# Designing a minibinder against a nuclear transport factor 2 family protein

The target is a nuclear transport factor 2 family protein from Deinococci.

Target sequence: MTNFEIIQAIYQRFGQGDIPGVIALLDPNIDWVWYGPEAIPWAGMHKGTDAMMKFFMAIGQNVSVEAYEPREFLPGENGIVTVLGWQRVRVNATGKAWETNWAHIWTIKNGLITRAREYYDTVPVLEAFQG

Starting binder sequence: SRLREIIRLFILFFSSNGPDSALKLVEIMLKRAEARADDDDDDDDDDDDDDDADEIAIYKKMEHALKNNPDPDDALEELKKLMKDA

Computed backbone of the complex, before any changes:
């Protein structure tokens, strides 16, 4: 798979709820950061496969994804792909939804994602959790 | 322990995502553990190589529990036994 095809695949697999298929695209020593405050259950630094299992389970346990739209795929140099997108997500405990544009920065080496950085406007996310 | 935590996380994943997804996951984890054990790279040598063998053994047992028990309730019971013994 090309680097571009790998990034298309992670979005397709995540959108289908195929968490094992997502993990199969990740380097075993994946360096993943979701930038946000600790009040968001999956925020922060996640390193390695066990952390990624906990990350995806925390998302699945706390929220329902209602719309998930990767919109612009921006391949760069040195195995970097930036993706701009949008999503609507509902917090199960409060029933409140948040919508935001986002940016994801992916690094791919040797056919695996080795680094991920997720950037959001976290104010609407926090407001949705606060009920 | 490390082995007990592996099984605990897998039970949580199995309960949340179902037997087909869990089987796919354990096959991926087993393949990765086997590849790591075959690697002569020094980065893993701070711990005993027996830790890699123990992880491979646990992943194989979890895989067999799912394959041999098509009923999810039976598979979960076998996974809980593995955790108790770890």
């Amino acid at each position: 798979m090309t680097n571009f095809e790998i990034i298309q695949a992670i979005y397709q697999r995540f959108g289908q709820g195929d968490i094992p298929g997502v993990i199969a695209l990740l380097d075993p020593n994946i360096d993943w950061v979701w930038y946000g405050p600790e009040a968001i259950p999956w925020a922060g630094m996640h390193k390695g496969t066990d952390a990624m299992m906990k990350f995806f389970m925390a998302i699945g346990q706390n929220v329902s994804v209602e719309a998930y739209e990767p919109r612009e795929f921006l391949p760069g140099e040195n195995g970097i792909v930036t993706v701009l997108g949008w999503q609507r997500v509902r917090v199960n405990a409060t029933g409140k939804a948040w919508e935001t544009n986002w940016a994801h920065i992916w690094t791919i080496k040797n056919g695996l994602i080795t680094r991920a950085r997720e950037y959001y406007d976290t104010v609407p996310v926090l407001e949705a959790f606060q009920g | 322990s490390r082995l007990r935590e592996i099984i605990r996380l897998f039970i949580l994943f199995f309960s949340s995502n179902g037997p087909d997804s869990a089987l796919k996951l354990v096959e991926i984890m087993l393949k990765r553990a086997e590849a790591r054990a075959d690697d002569d790279d020094d980065d893993d040598d701070d711990d005993d190589d027996d830790d890699d063998a123990d992880e491979i053994a646990i992943y194989k047992k979890m895989e067999h529990a799912l394959k041999n028990n098509p009923d999810p309730d039976d598979a979960l019971e076998e996974l809980k036994k593995l955790m108790k013994d770890a």

Every structure and every effect on binding described here comes from a computer model's assessment of the interface, and none has been measured.

Step 1. The binder receives Arg2Tyr in its first helix and Ser21Leu, Leu25Val and Arg32Ala in its second. Arg2 forms a salt bridge with target Asp50, Ser21 grazes Pro20, and Leu25 rests on Pro20 and Met53. Arg32 hydrogen bonds to target Thr49 and the backbone of Ile23 and Leu26, and lies against Pro28. If these replacements are applied, predicted binding goes down sharply, so the starting sequence remains the working design. The variant has no reliable placement on the target. Losing polar and nonpolar contacts together may be responsible, but no single replacement can be blamed.

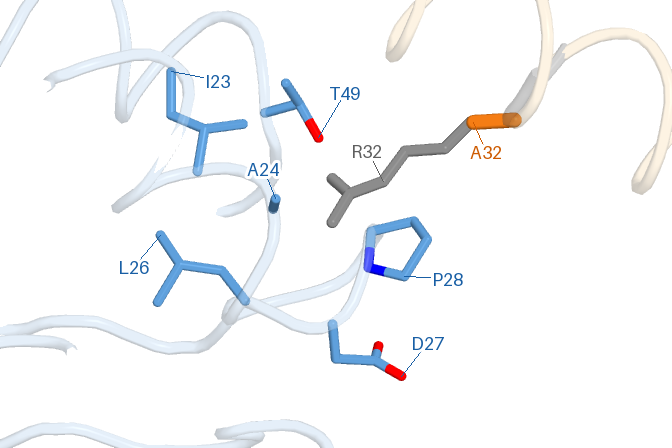
Arg32Ala near target Ile23, Leu26, Pro28 and Thr49, with the variant laid onto the earlier pose and the old side chain in gray, the new one in orange and target residues in blue. These views use one predicted model apiece and draw its polar contacts as dashes; the discussion ignores those that don't recur across predictions.

Step 2. Leu12Phe changes a residue in the binder's first helix that only brushes target Met57. Should the binder carry this replacement, its affinity is expected to fall, and the working design keeps Leu12. The new ring lies against target Gly60 and Gln61, while binder Glu55 comes close to the similarly charged target Asp50. Repulsion between those acids may offset the added packing.

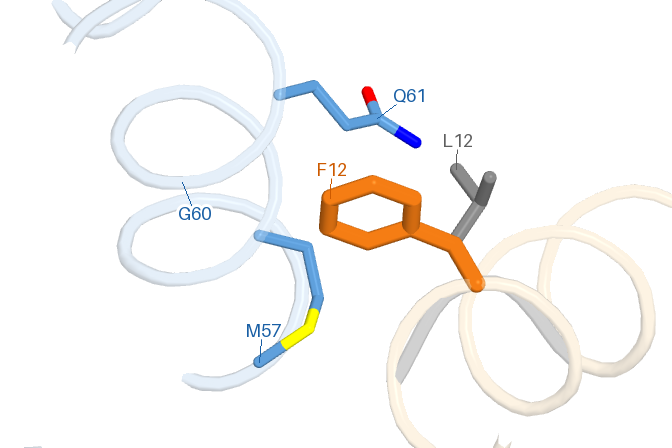
Leu12Phe beside target Met57, Gly60 and Gln61, with the old binder laid onto the new pose.

Step 3. Arg2Tyr, Leu12Tyr, Lys24Tyr and Arg32Met are made together. Binder Arg2 pairs with target Asp50, Leu12 skims Met57, and Lys24 pairs with Asp18 while resting on Pro20. Arg32 supplies hydrogen bonds to Ile23, Leu26 and Thr49 and touches Pro28. Relative to the working design, this set seems to disfavor complex formation in the model, and it is dropped. No dependable bound arrangement emerges. Removing positive charges that face acidic target residues is a plausible cause, although the individual effects cannot be separated.

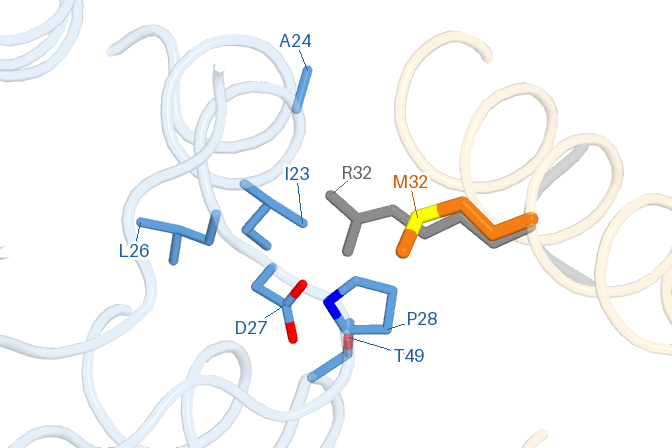
Arg32Met near target Ile23, Leu26, Pro28 and Thr49, with the variant superimposed on the earlier pose.

Step 4. The replacements are Leu9Tyr, Leu12Val, Leu25Tyr and Arg32Met. Binder Leu9 sits against target Asp50, Met53 and Lys54, Leu12 lightly meets Met57, and Leu25 covers Pro20 and Met53. Arg32 makes its hydrogen bonds around Ile23, Leu26 and Thr49. Next to the working design, the variant is predicted to bind far worse, and it is not kept. The model cannot settle on how it docks. Both leucines that become tyrosine lie against target Met53, so the larger, more polar rings may crowd that surface, though the other replacements could also contribute.

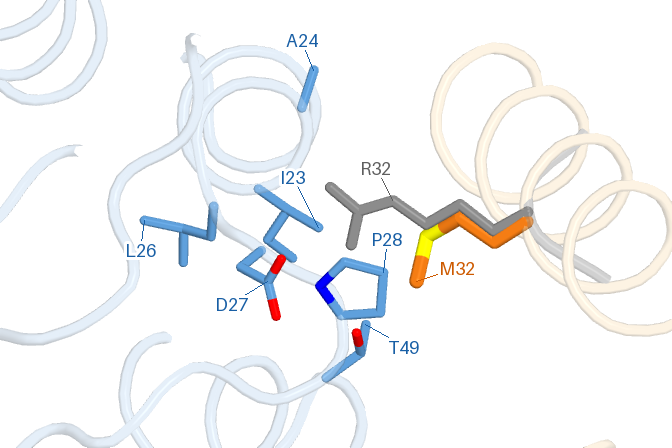
Arg32Met beside target Ile23, Ala24, Leu26 and Thr49, with the variant laid onto the earlier pose.

Step 5. Leu12Glu puts an acidic side chain where the binder's leucine makes only glancing contact with target Met57. According to the prediction, this variant binds better than the working design, and it takes over that role. Glu12 packs against Met57, and binder Leu25 gains contact with target Ile23. Glutamate can lay its methylene groups on a nonpolar neighbor while keeping its charge in water. That may suit this position better than leucine or phenylalanine, and the new contact on the second helix suggests a small adjustment of the whole fit.

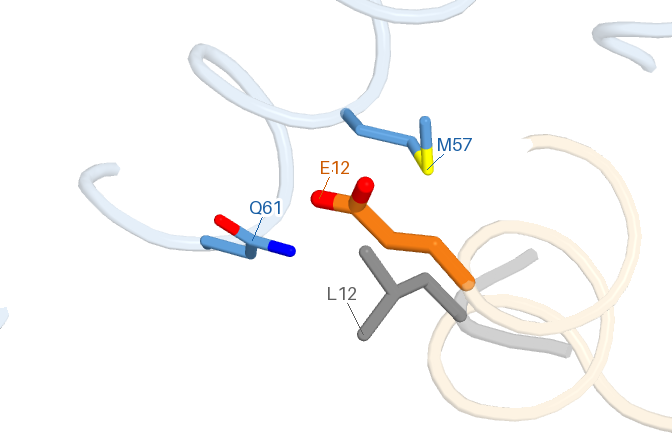
Leu12Glu beside target Met57 and Gln61.

Step 6. Met29Lys alters a residue in the binder's second helix that rests against target Thr49. If it is applied, computed binding goes up, and Lys29 joins Glu12 in the working design. The lysine hydrogen bonds to Thr49 and forms a salt bridge with target Asp50. Elsewhere, binder Ser21 settles onto target Pro20, and Arg32 gives up its hydrogen bond to the Ile23 backbone. The gain probably arises because lysine has a reach similar to methionine's but ends in a charged group that complements both the hydroxyl and the carboxylate.

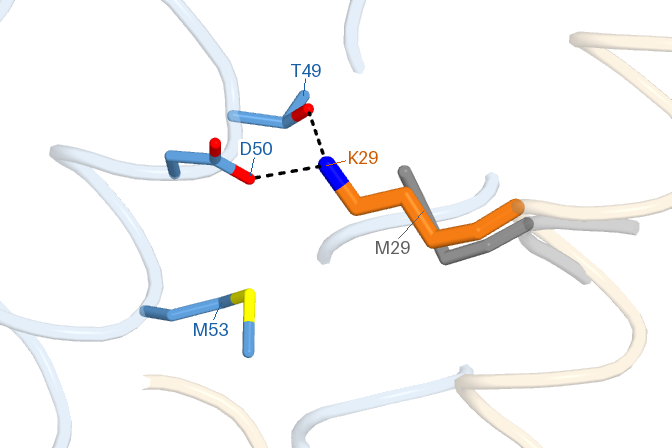
Met29Lys beside target Thr49, Asp50 and Met53.

Step 7. Glu12Gln, Lys24Arg, Leu25Ala and Arg32Gly are combined. Binder Glu12 lies on target Met57, Lys24 engages Asp18 and Pro20, and Leu25 spans Pro20, Ile23 and Met53. Arg32 now hydrogen bonds to the backbone of Ala24 and Leu26 and touches Pro28. Should the binder carry this set, its predicted affinity falls steeply, so the working design stands. Gln12 and Arg24 preserve the old contacts, but Arg24 also approaches the positive charge of target Arg13. Ala25 reaches only Pro20, Gly32 makes no lasting contact, and binder Ser21 leaves Pro20. Lost packing, charge repulsion and glycine's tendency to weaken helices could all play a part.

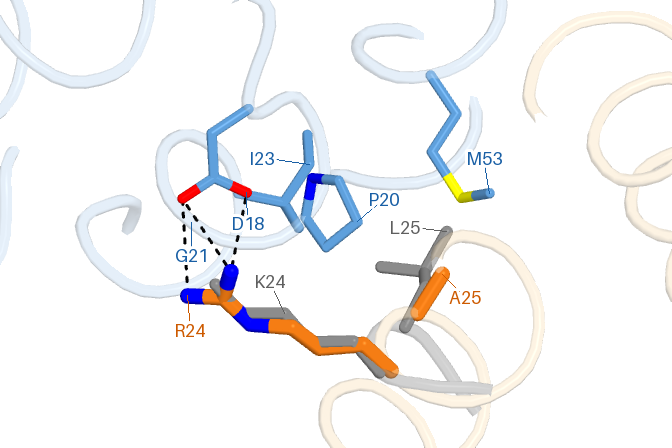
Lys24Arg and Leu25Ala near target Asp18, Pro20, Ile23 and Met53.

Step 8. Leu9Ala shortens the side chain in the binder's first helix that lies against target Asp50, Met53 and Lys54. Relative to the working design, it is predicted to disfavor complex formation strongly, and Leu9 is retained. The variant has no well-defined position on the target. Because this replacement is made alone, it singles out Leu9 as important. A methyl group probably cannot fill the space against Met53 and the aliphatic part of Lys54.

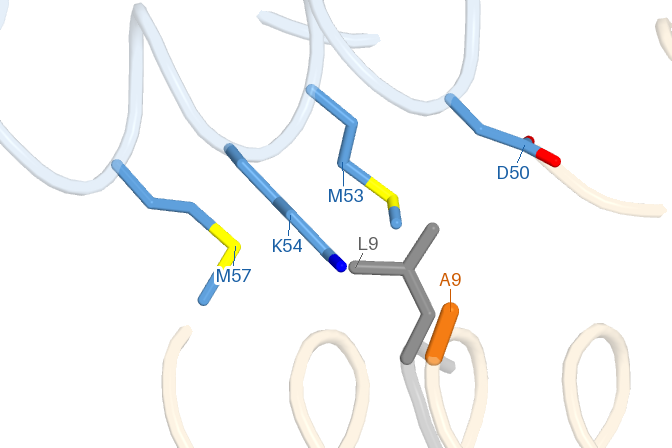
Leu9Ala beside target Asp50, Met53, Lys54 and Met57.

Step 9. The binder takes Leu9Ile, Leu25Gln, Ile28Val and Lys29Gln. Leu9 contacts target Asp50, Met53 and Lys54, Leu25 contacts Pro20, Ile23 and Met53, Ile28 touches Pro20, and Lys29 bonds with Thr49 and Asp50. Next to the working design, this variant binds much worse in the model, and it is set aside. Its docking is too uncertain to assign contacts. Isoleucine branches closer to the backbone than leucine, Gln25 brings an amide to a nonpolar patch, and Gln29 cannot form a salt bridge. Any of these could contribute.

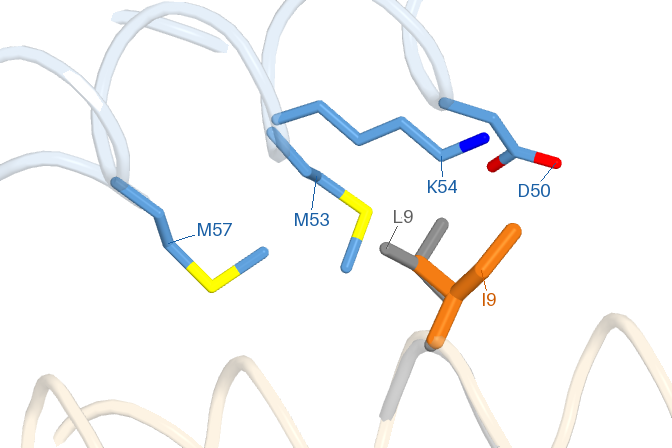
Leu9Ile near target Asp50, Met53 and Lys54, with the variant superimposed on the earlier pose.

Step 10. Asn17Gly, Lys24Ser, Ile28Arg and Lys29Ser are introduced together. Binder Asn17 just reaches target Ile19 and Met57, Lys24 meets Asp18 and Pro20, Ile28 rests on Pro20, and Lys29 engages Thr49 and Asp50. According to the prediction, the variant binds far worse than the working design, which stays unchanged. The model finds no convincing complex. The serines cannot reproduce the lysines' salt bridges, and Arg28 places a charge beside a nonpolar ring, so several causes are plausible.

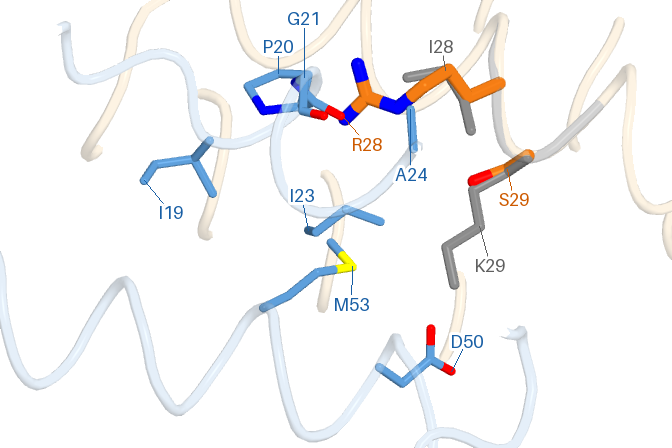
Ile28Arg and Lys29Ser near target Pro20, Ala24, Asp50 and Met53, with the variant laid onto the earlier pose.

Step 11. The replacements are Asn17Phe, Leu25Met, Ile28Val and Arg32Met. Binder Asn17, in the first helix, grazes target Ile19 and Met57. In the second helix, Leu25 lies on Pro20, Ile23 and Met53, Ile28 lies on Pro20, and Arg32 bonds to the backbone of Ala24 and Leu26 beside Pro28. If the set is applied, predicted binding goes up, and all four replacements enter the working design. Phe17 packs against target Ile19, Phe56 and Met57. Met25 adds Ile19 to the leucine's contacts, Val28 touches both Pro20 and Ala24, and Met32 trades the arginine's contacts for packing on Ile23 and Thr49. Fuller coverage of this largely nonpolar surface is the likely reason, but the credit belongs to the group. Met32 and Val28 also appear in earlier discarded variants, which shows how little a combined result says about any one member.

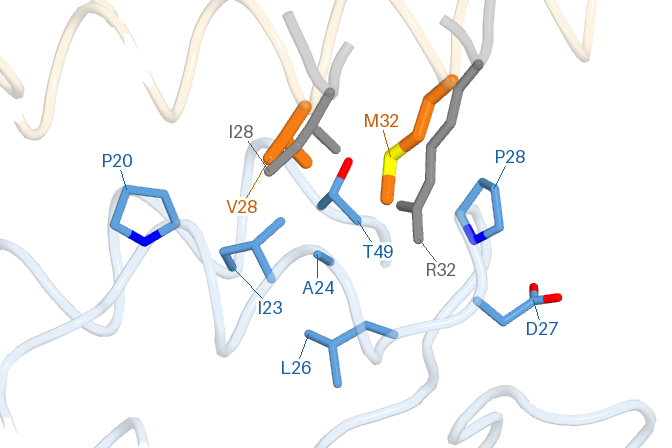
Arg32Met and Ile28Val near target Pro20, Ile23, Ala24 and Thr49.

Step 12. Phe13Tyr adds a hydroxyl to a ring in the binder's first helix that contacts target Ile19, Pro20, Met53 and Met57. Should the binder carry it, its computed affinity holds about steady, and the working design keeps Phe13. Tyr13 stays on both methionines but loses Ile19 and Pro20. The contacts do not explain why this loss costs so little, though neighboring Phe17 and Met25 may cover that surface adequately.

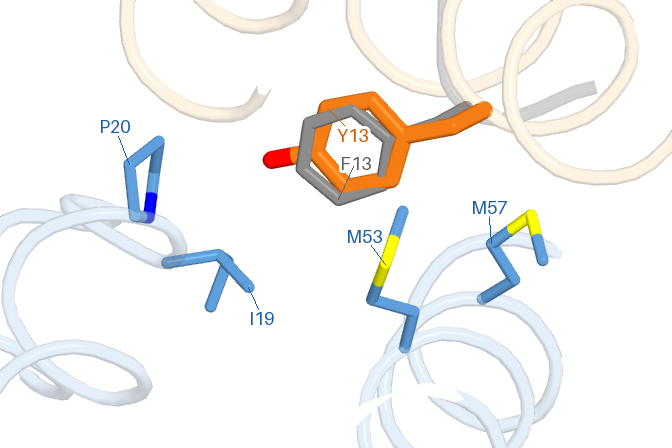
Phe13Tyr beside target Ile19, Pro20, Met53 and Met57.

Step 13. Phe10Met changes another residue of the binder's first helix, one that leans on target Met53. Relative to the working design, it seems to leave modelled complex formation essentially unaffected, and it is not adopted. Met10 makes the same contact, which suggests that a flexible nonpolar chain serves here about as well as a ring.

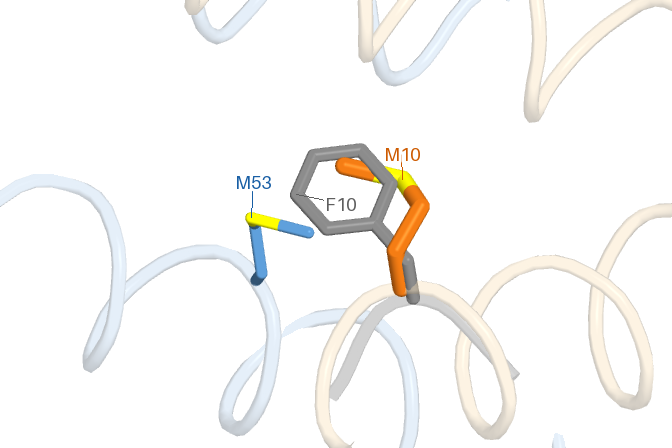
Phe10Met beside target Met53.

Step 14. Ser16Thr adds a methyl group to a binder residue that touches target Met57 and hydrogen bonds to Gln61. Next to the working design, the variant is predicted to bind about equally well, so Ser16 stays. Thr16 keeps both interactions and also packs against Gln61, which gains a hydrogen bond from binder Glu12. These additions bring no clear benefit, perhaps because water competes for polar groups at the edge of the site.

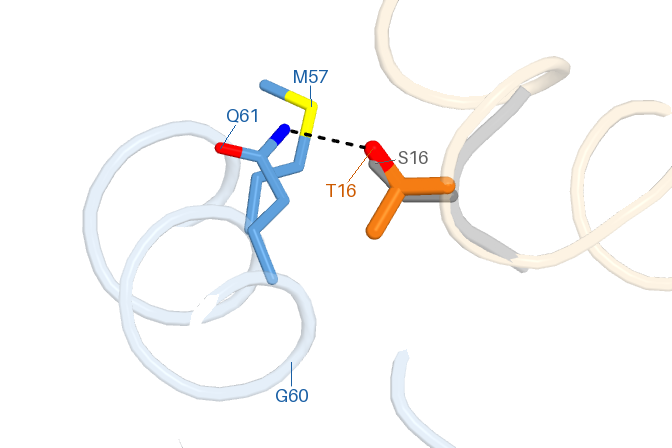
Ser16Thr beside target Met57, Gly60 and Gln61.

Step 15. Asp38Ala in the binder's second helix is combined with Ile58Val in the third and Leu82Ile and Asp85Ala in the fourth. None of the original residues makes persistent contact with the target. According to the prediction, the variant binds much like the working design, and it is not carried forward. The new side chains also stay clear of the target, which probably accounts for the lack of effect.

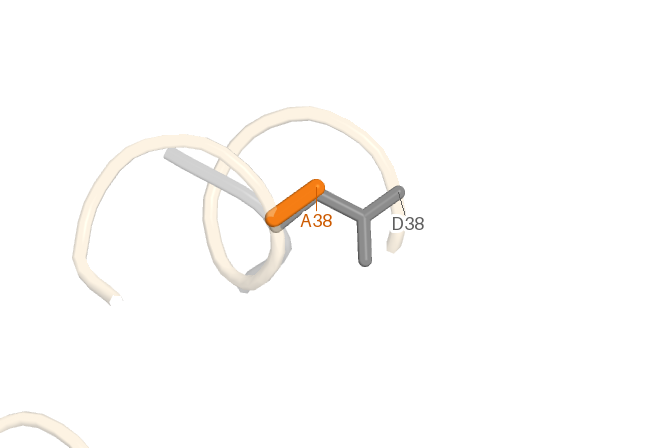
Asp38Ala, with no target residue close enough to be drawn.

Step 16. Asp74Ala removes a charge from the binder's fourth helix, at a position with no stable target contact. If it is applied, predicted binding stays roughly flat, and the working design keeps Asp74. Ala74 likewise makes no lasting contact, so this charge appears to matter little to the interface.

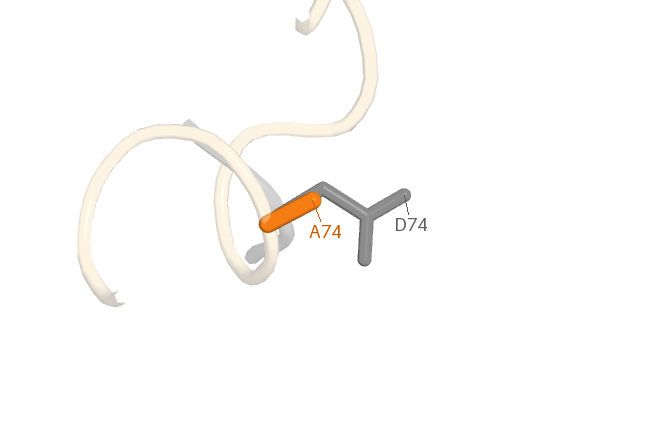
Asp74Ala, with no target residue near enough to be shown.

The best design overall is the one reached in step 11, carrying Leu12Glu, Asn17Phe, Leu25Met, Ile28Val, Met29Lys and Arg32Met. It is predicted to bind far better than the starting design, and the model is confident of its interface.

Final binder sequence: SRLREIIRLFIEFFSSFGPDSALKMVEVKLKMAEARADDDDDDDDDDDDDDDADEIAIYKKMEHALKNNPDPDDALEELKKLMKDA

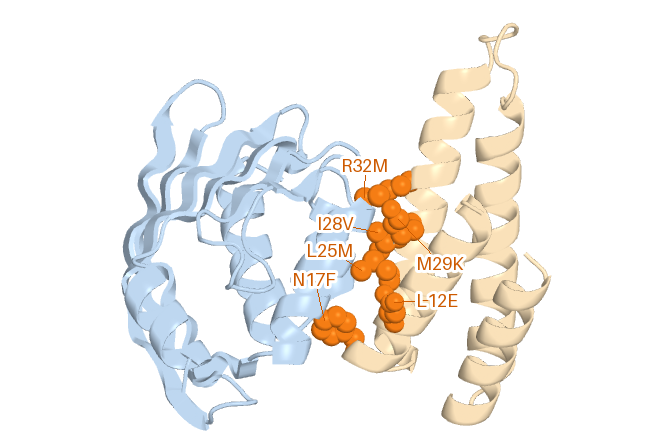
The whole final complex, with the target in pale blue, the binder in pale orange and the side chains that differ from the start as orange spheres.

The predictions favor a binder whose first two helices cover the target's nonpolar patch of Ile19, Pro20, Ile23, Ala24, Met53, Phe56 and Met57. Binder Leu9 is the clearest individual requirement. Position 13 accepts phenylalanine or tyrosine, and position 10 accepts phenylalanine or methionine. Phe17, Met25, Val28 and Met32 extend the nonpolar coverage and are supported as a group.

Around this patch, the predictions favor polar side chains matched to their neighbors: lysine at binder position 29 for target Thr49 and Asp50, glutamate at 12 alongside Met57, and serine or threonine at 16 for Gln61. Lys24 pairs with target Asp18, although its contribution is never tested alone. The changes to avoid are shrinking Leu9 to alanine and placing phenylalanine at 12. On the weaker evidence of combined replacements, it also seems best to avoid small or polar residues at 25, loss of the lysines' charges, and like charges facing each other across the interface. The replacements tried away from the contact surface offer no predicted gain.